# Reshaping a nanobody against the mannose-6-phosphate receptor

Our target is an MRH domain of the human cation-independent mannose-6-phosphate receptor, which routes enzymes to lysosomes. The site we are looking at is mostly loops, with several prolines, a few hydrophobic side chains and many polar groups.

Here is the target: DDCQVTNPSTGHLFDLSSLSGRAGFTAAYSEKGLVYMSICGENENCPPGVGACFGQTRISVGKANKRLRYVDQVLQLVYKDGSPCPSKSGLSYKSVISFVCRPEARPTNRPMLISLDKQTCTLFFSWHTPLACEQ

And here is our starting binder, a 119-residue nanobody: EVQLVESGGGLVQPGGSLTLSCAASGFTFSDYYMAWYRQAPGKKRELVAGITSGGVTYYMDSVKGRFTISRDNAKNSVYLQMNSLRAEDTAVYYCAAFDEDNLDTELYWGQGTLVTVSS

Co-folded model of the target and the binder:
């Protein structure tokens, strides 16, 4: 659990630790709604231990971890065990953050909310970064 | 037109108990997520406990096992039972409501009730 993972096919080490920090980032999901998020750690605007939360209510959309994954050519960080999901009984919110190679990423690099799937109570984020590139 | 009125705050010794109540009007209570937030001087407002329209509860880690949130849809009321109170629980407690099905929801807030835990 160190915010790193190796591509087993190429031996390349992905290391996202430079994106970490409690100050974190924001992603808008509506005109007024946003999500606070930190990579590989908790966010200072969220409850203790929480890696991402809705900004208005501070409801957790996943507990922080450093468990970066690379499976089927997808680099992902998954925050699970958020607050109970009102739209689907028995589920809790979770967040899936996918990191996409962008060699010339902008200096204001940050996550973008792609969708909220109410059936699985999962928020999907995409983050374009040179850190997701193998070269 | 929407009103949330808290009551039950006061001065209590460490280890003691209090029950906070919040009476709601102006919306369809049974459809809303109800929550308690608190704010201590110089601190950010934090979510303490919440309860979905279906009765599923959430608690911040520091209050799990000590606090219990409940709702009574017939009385349009939400409650927070606070046991084993500590000095760190001292804060103004706010009742809040929001539409759990609306991602653009705005929170409705009560006026707050002060809880002081002190010898």
């Amino acid at each position: 659990d160190d915010c790193q993972v190796t591509n087993p096919s190429t031996g390349h080490l992905f290391d996202l630790s430079s994106l970490s920090g409690r100050a974190g980032f924001t992603a808008a999901y509506s005109e007024k709604g946003l999500v606070y998020m930190s990579i590989c750690g908790e966010n200072e605007n969220c409850p203790p231990g929480v890696g991402a939360c809705f900004g208005q209510t501070r409801i957790s959309v996943g507990k922080a971890n450093k468990r970066l994954r690379y499976v089927d050519q997808v680099l992902q960080l998954v925050y699970k065990d958020g607050s109970p999901c009102p739209s689907k009984s028995g589920l809790s919110y979770k967040s899936v953050i996918s990191f996409v190679c962008r060699p010339e990423a902008r200096p204001t690099n940050r996550p973008m909310l792609i969708s909220l799937d109410k059936q699985t109570c999962t928020l999907f984020f995409s983050w374009h970064t040179p850190l997701a590139c193998e070269q | 037109e929407v009103q949330l009125v808290e009551s039950g705050g006061g001065l209590v010794q460490p280890g003691g108990s209090l029950t906070l109540s919040c009476a709601a009007s102006g919306f369809t209570f049974s459809d809303y997520y109800m929550a308690w937030y608190r704010q201590a001087p110089g601190k950010k407002r934090e979510l303490v406990a919440g309860i979905t329209s279906g009765g599923v509860t959430y608690y911040m880690d520091s209050v799990k096992g000590r606090f219990t949130i409940s709702r009574d849809n017939a009385k349009n009321s939400v409650y927070l039972q606070m046991n084993s109170l500590r000095a760190e629980d001292t804060a103004v407690y706010y009742c809040a409501a929001f539409d759990e099905d609306n991602l653009d929801t705005e929170l409705y807030w009560g006026q707050g009730t002060l809880v002081t835990v002190s010898s």

Numbering runs sequentially along each chain, with no antibody scheme. Every structure and every shift in binding here comes from computation, and none from measurement. Each design is built on the best so far, which we'll call the working design.

## 1. Thr52Met

Predicted binding after Thr52Met is better than that of the starting nanobody. In CDR2, threonine rests against the target's Pro86, while methionine reaches both Pro84 and Pro86. A longer, flexible, nonpolar side chain probably covers these rings more fully. We keep the swap.

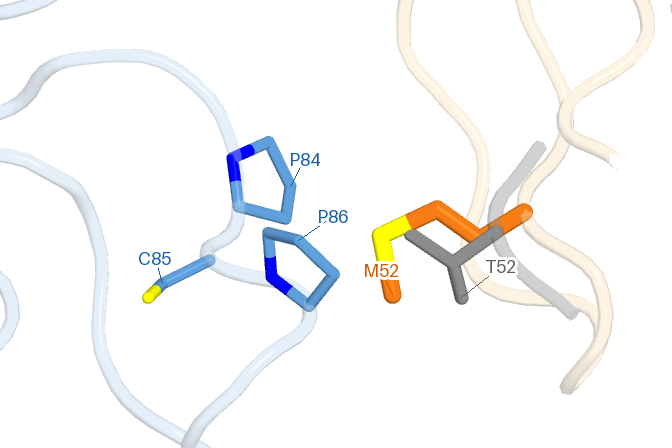
Thr52Met beside target Pro84, Cys85 and Pro86, with the old side chain gray, the new one orange and target residues blue. Dashes in these pictures mark polar contacts in a single prediction; a bond that most other predictions lack is treated as absent in the text.

## 2. Leu107Thr

Leu107Thr is a large predicted regression from the working design. This CDR3 leucine lies against the target's Gln56 and Thr57. With threonine, no reliable bound arrangement emerges, so we can only suspect that the shorter, more polar side chain gives up useful packing. Leucine stays.

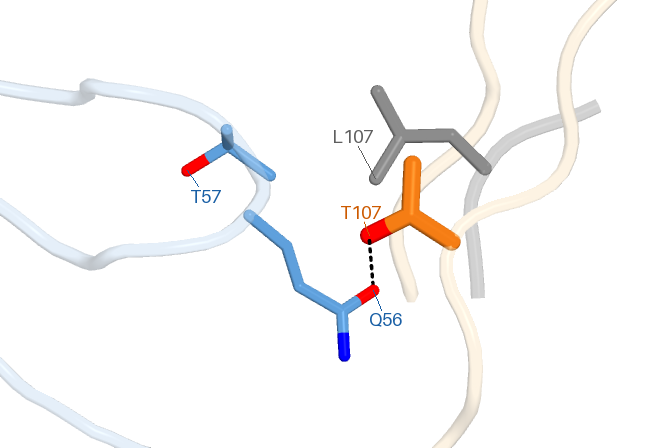
Leu107Thr with target Gln56 and Thr57.

## 3. Glu106Thr

With Glu106Thr, modelled engagement of the target wanes sharply. The CDR3 glutamate forms a salt bridge with the target's Lys32, which neutral threonine cannot reproduce. That loss is a plausible cause, although the variant's placement is too uncertain for us to inspect its contacts. We retain glutamate.

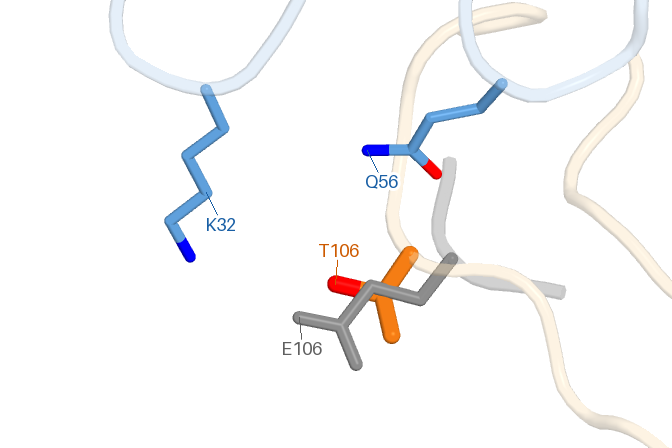
Glu106Thr with target Lys32 and Gln56.

## 4. Leu107Arg

With Leu107Arg in place, the nanobody is expected to bind worse. Arginine gives up leucine's packing against target Gln56 and Thr57 and finds no lasting partner.

The binder also shifts. Its Tyr33 picks up target Thr57, its Tyr37 moves a hydrogen bond from the backbone of Thr57 to that of Gln56, and its Lys44 loses a hydrogen bond to target Asn45. Both a small polar residue and a long charged one fall short at 107, suggesting that leucine's nonpolar shape matters. We discard the swap.

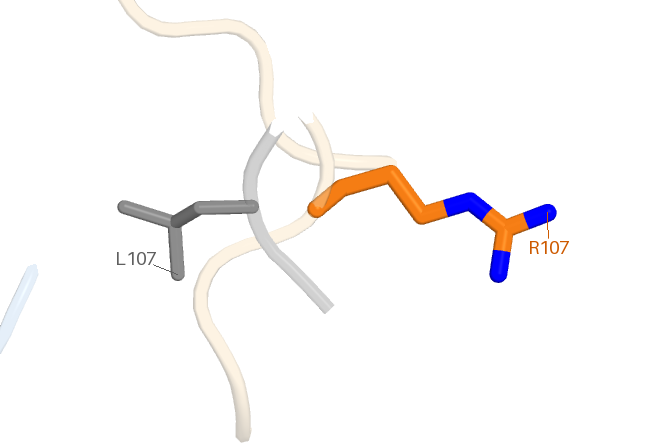
Leu107Arg, with the old binder laid onto the new pose.

## 5. Tyr33Val/Phe98Asn

Tyr33Val/Phe98Asn seems to help predicted binding. In CDR1, valine preserves tyrosine's contact with target Ile59. In CDR3, phenylalanine touches target Thr57 and Ile59, whereas asparagine touches only Thr57.

Again the binder moves. Its Met52 now reaches target Ile59, and its framework Leu47 meets target Arg58. Framework Tyr37 leaves Thr57 to hydrogen-bond with the Gln56 backbone, and the bond from binder Lys44 to target Asn45 goes. Trimming two aromatic rings may let the nanobody settle more comfortably, but we cannot credit either swap alone. Both enter the working design.

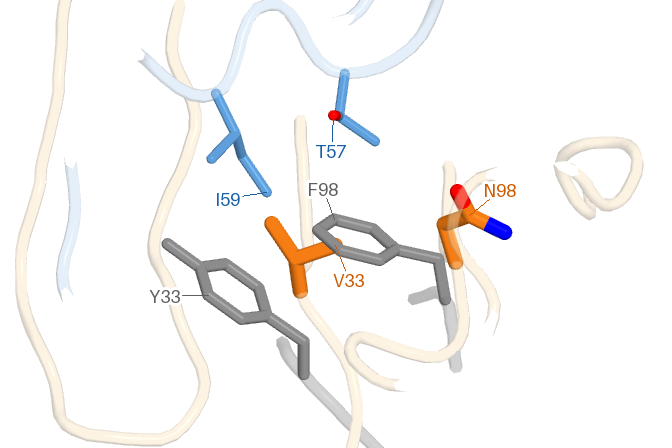
Tyr33Val/Phe98Asn with target Thr57 and Ile59.

## 6. Glu100Phe

For Glu100Phe, the computed effect on binding is strongly unfavorable. Either side chain at this CDR3 position leans on target Pro86. Elsewhere, binder Met52 and Leu103 gain contacts with target Pro84 and Tyr93, respectively, but binder Tyr58 loses its packing against target Pro47, Thr57 and Arg58. An aromatic ring beside a proline looks attractive, yet here it may disturb a more valuable part of the interface. Glutamate stays.

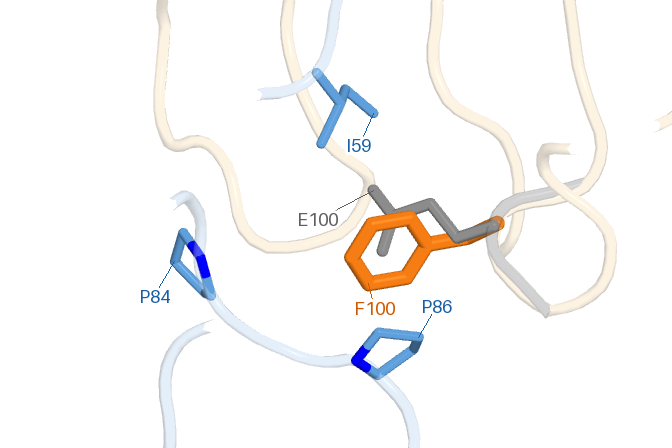
Glu100Phe with target Ile59, Pro84 and Pro86.

## 7. Tyr59Trp/Asn98His

Predicted binding after Tyr59Trp/Asn98His is about on par with that of the working design. In CDR2, tryptophan only grazes target Pro47 and Pro48, as tyrosine does, and histidine takes over asparagine's contact with target Thr57.

Nearby gains and losses may cancel out: binder Asp101 picks up target Pro86, for example, while binder Asp104 loses its packing against target Tyr29 and Ser30. We carry neither swap forward.

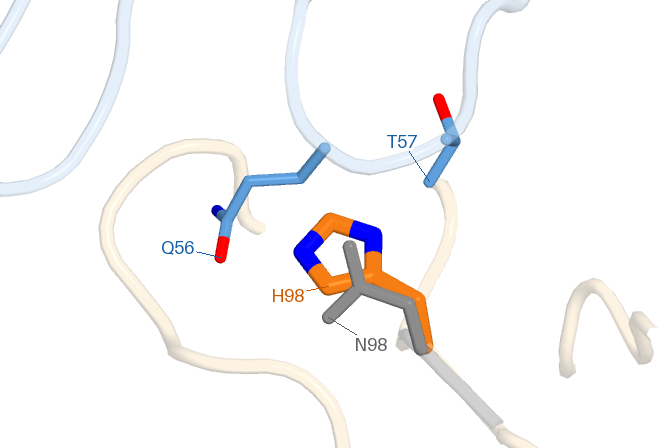
Asn98His with target Gln56 and Thr57.

## 8. Asn98Phe/Asp101Ser

Asn98Phe/Asp101Ser is a major step backward in modelled binding. In the working design's CDR3, Asn98 sits against target Thr57, and Asp101 just brushes target Pro86, Ser87 and Lys118. The variant cannot be placed with confidence. The restored ring might crowd the shifted interface, or the lost negative charge might matter near that lysine, but we cannot separate these possibilities. We drop both swaps.

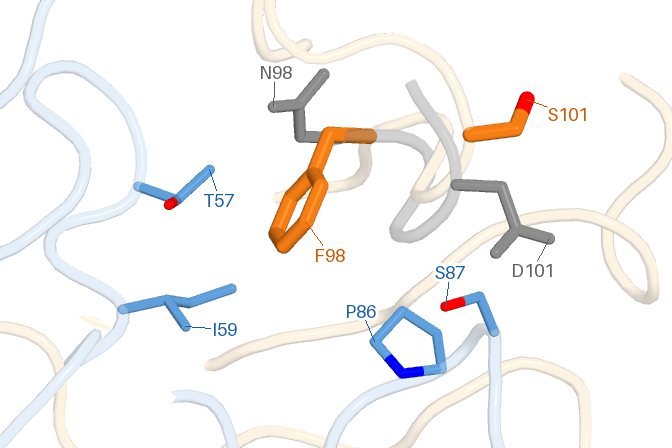
Asn98Phe/Asp101Ser with target Thr57, Ile59, Pro86 and Ser87.

## 9. Leu103Met

With Leu103Met, computed engagement of the target is essentially unchanged. This CDR3 leucine nestles against target Phe54 and Ile59. Methionine keeps both and adds Thr57, but lacks leucine's backbone hydrogen bond to target Tyr29.

Elsewhere, hydrogen bonds to target Lys118 and Ser30 appear, while one to Gln56 disappears. It looks like an even trade at a spot that accepts either nonpolar side chain. We stay with leucine.

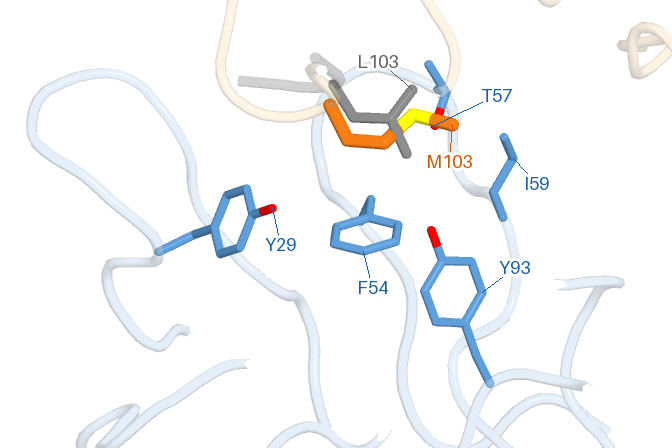
Leu103Met with target Tyr29, Phe54, Thr57, Ile59 and Tyr93.

## 10. Val56Ser

With Val56Ser in place, the nanobody is expected to bind slightly better. Both residues at this CDR2 position touch target Pro84. The new contact is over in CDR3, where Asp104 gains a hydrogen bond to target Ser30. That may contribute, though the local contacts don't explain a preference for serine. The swap joins the working design.

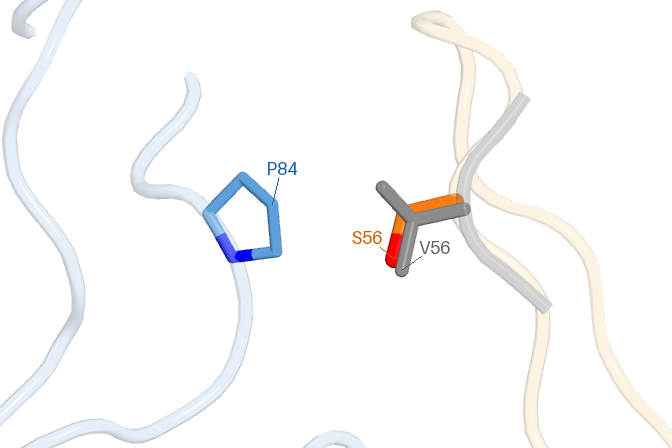
Val56Ser beside target Pro84.

## 11. Asp104Ile

Asp104Ile seems to hurt predicted binding badly. The CDR3 aspartate lies against target Tyr29 and Ser30 and hydrogen-bonds to that serine. Isoleucine keeps the packing, but its side chain offers no polar partner, which is a likely cost.

Binder Leu103 gains a backbone hydrogen bond to target Tyr29 but loses touch with Ile59, and binder Thr105 loses its backbone bond to target Gln56. We keep aspartate.

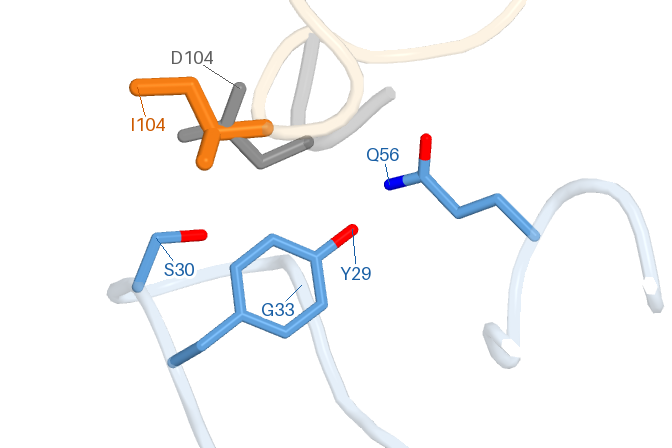
Asp104Ile with target Tyr29, Ser30, Gly33 and Gln56.

## 12. Asp104Tyr

For Asp104Tyr, the predicted effect on binding is unfavorable. Tyrosine still meets target Tyr29 and Ser30, and it makes backbone hydrogen bonds to Tyr29 and Gln56. Binder Leu103 and Leu107 add backbone bonds too.

But the bond to Ser30 is gone again, and binder Tyr58 loses its packing against target Thr57. Taken together, the two replacements suggest that this spot prefers a small acidic group that can pair with the serine. The working design stands.

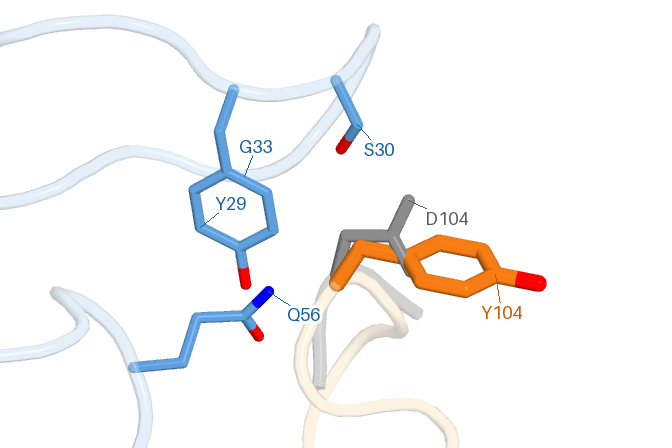
Asp104Tyr with target Tyr29, Ser30, Gly33 and Gln56.

## 13. Gly54Asn/Thr105Ser

Modelled binding after Gly54Asn/Thr105Ser is slightly better than that of the working design. In CDR2, glycine has no consistent partner, whereas asparagine reaches target Pro84. In CDR3, serine preserves threonine's backbone hydrogen bond to target Gln56. Framework Leu47 also gains a contact with target Thr57. The added packing may explain the small gain, though neither swap is tried alone. We adopt both.

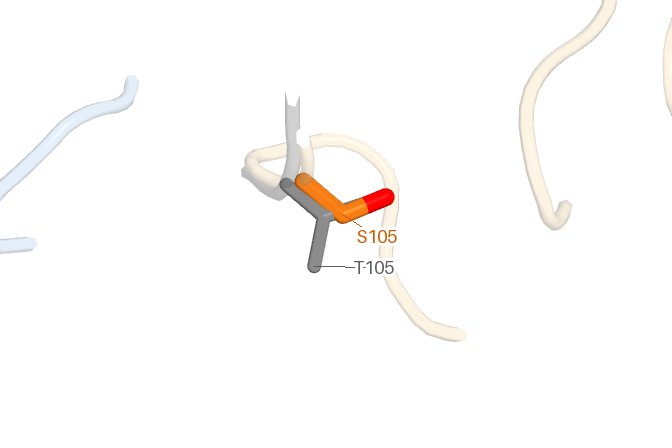
A close view of Thr105Ser in the binder.

## 14. Asn54Ser/Ser56Val

Asn54Ser/Ser56Val brings no real change in predicted binding. Both CDR2 positions face target Pro84. Serine at 54 only skims the ring that asparagine rests on, while valine at 56 maintains its position's contact. Binder Met52 also reaches Pro84, and binder Glu106 regains its salt bridge with target Lys32, perhaps offsetting the lighter touch at 54. We take neither swap.

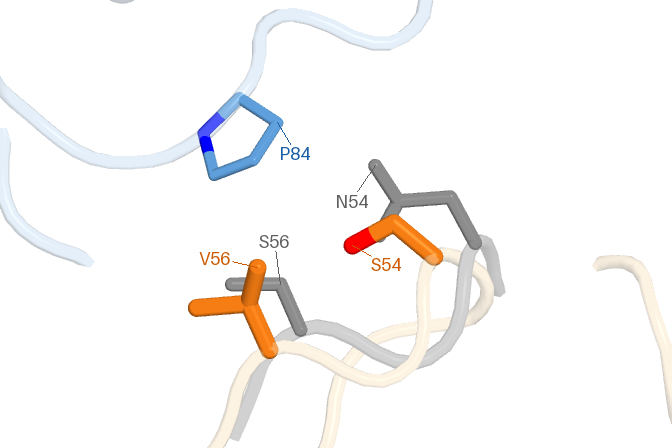
Asn54Ser/Ser56Val beside target Pro84.

## 15. Met52Thr/Asn98Phe

With Met52Thr/Asn98Phe, computed engagement of the target falls steeply. Both swaps restore starting residues. Threonine at 52 trades methionine's contact with target Ile59 for Pro84 and Pro86, while phenylalanine at 98 touches Ile59 as well as Thr57.

The binder shifts, and its Tyr37 hydrogen bond returns from the target's Gln56 backbone to that of Thr57. Despite some new contacts, binder Val33 loses target Ile59 and binder Leu47 loses target Thr57. Both designs that restore Phe98 fare very poorly, so the ring is a suspect, but each carries a second swap. We leave this pair behind.

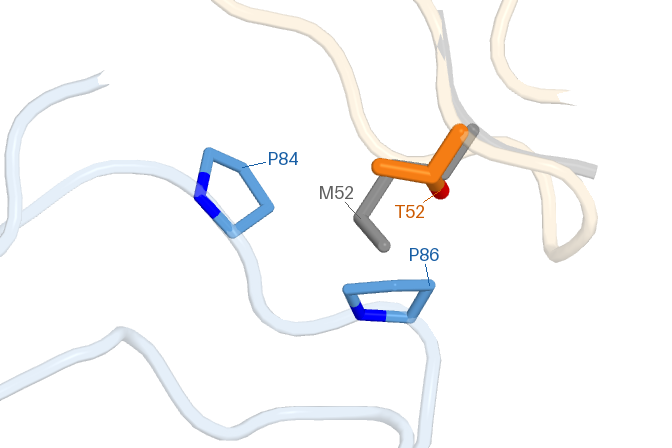
Met52Thr with target Pro84 and Pro86, the old binder laid onto the new pose.

## What this target asks of a binder

Our best overall is design 13, carrying Tyr33Val/Thr52Met/Gly54Asn/Val56Ser/Phe98Asn/Thr105Ser. It is predicted to bind far better than the starting nanobody, and its interface is modelled with confidence.

Here is its sequence: EVQLVESGGGLVQPGGSLTLSCAASGFTFSDYVMAWYRQAPGKKRELVAGIMSNGSTYYMDSVKGRFTISRDNAKNSVYLQMNSLRAEDTAVYYCAANDEDNLDSELYWGQGTLVTVSS

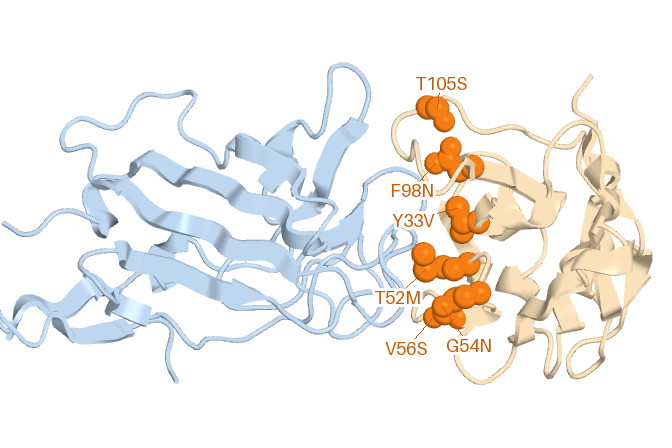
The whole final complex, with the target pale blue, the binder pale orange and side chains that differ from the start as orange spheres.

The predictions favor a binder that gathers around the target's stretch from Gln56 to Ile59. Nonpolar Val33, Met52 and Leu103 on the binder converge on Ile59, with methionine serving about equally at 103. Binder Leu47 and Tyr58 cover target Thr57 and Arg58, while binder Tyr37, Leu103 and Ser105 hydrogen-bond to Gln56 through backbone groups.

Around that center, the target's prolines are met by binder Asn54 and Ser56 at Pro84, Glu100 at Pro86, and framework Met60 and Asp61 at Pro47 and Pro48. Positions 54 and 56 tolerate some variation among modest side chains. In CDR3, the predictions favor aspartate at 104 for target Ser30, glutamate at 106 within reach of target Lys32, and leucine at 107, although the last two are not among the final design's steady contacts. At 98 they favor asparagine, with histidine apparently tolerated.

What they discourage is phenylalanine at 100, isoleucine or tyrosine at 104, threonine at 106, and a polar or charged replacement at 107. Once position 33 is valine, phenylalanine at 98 is probably also best avoided.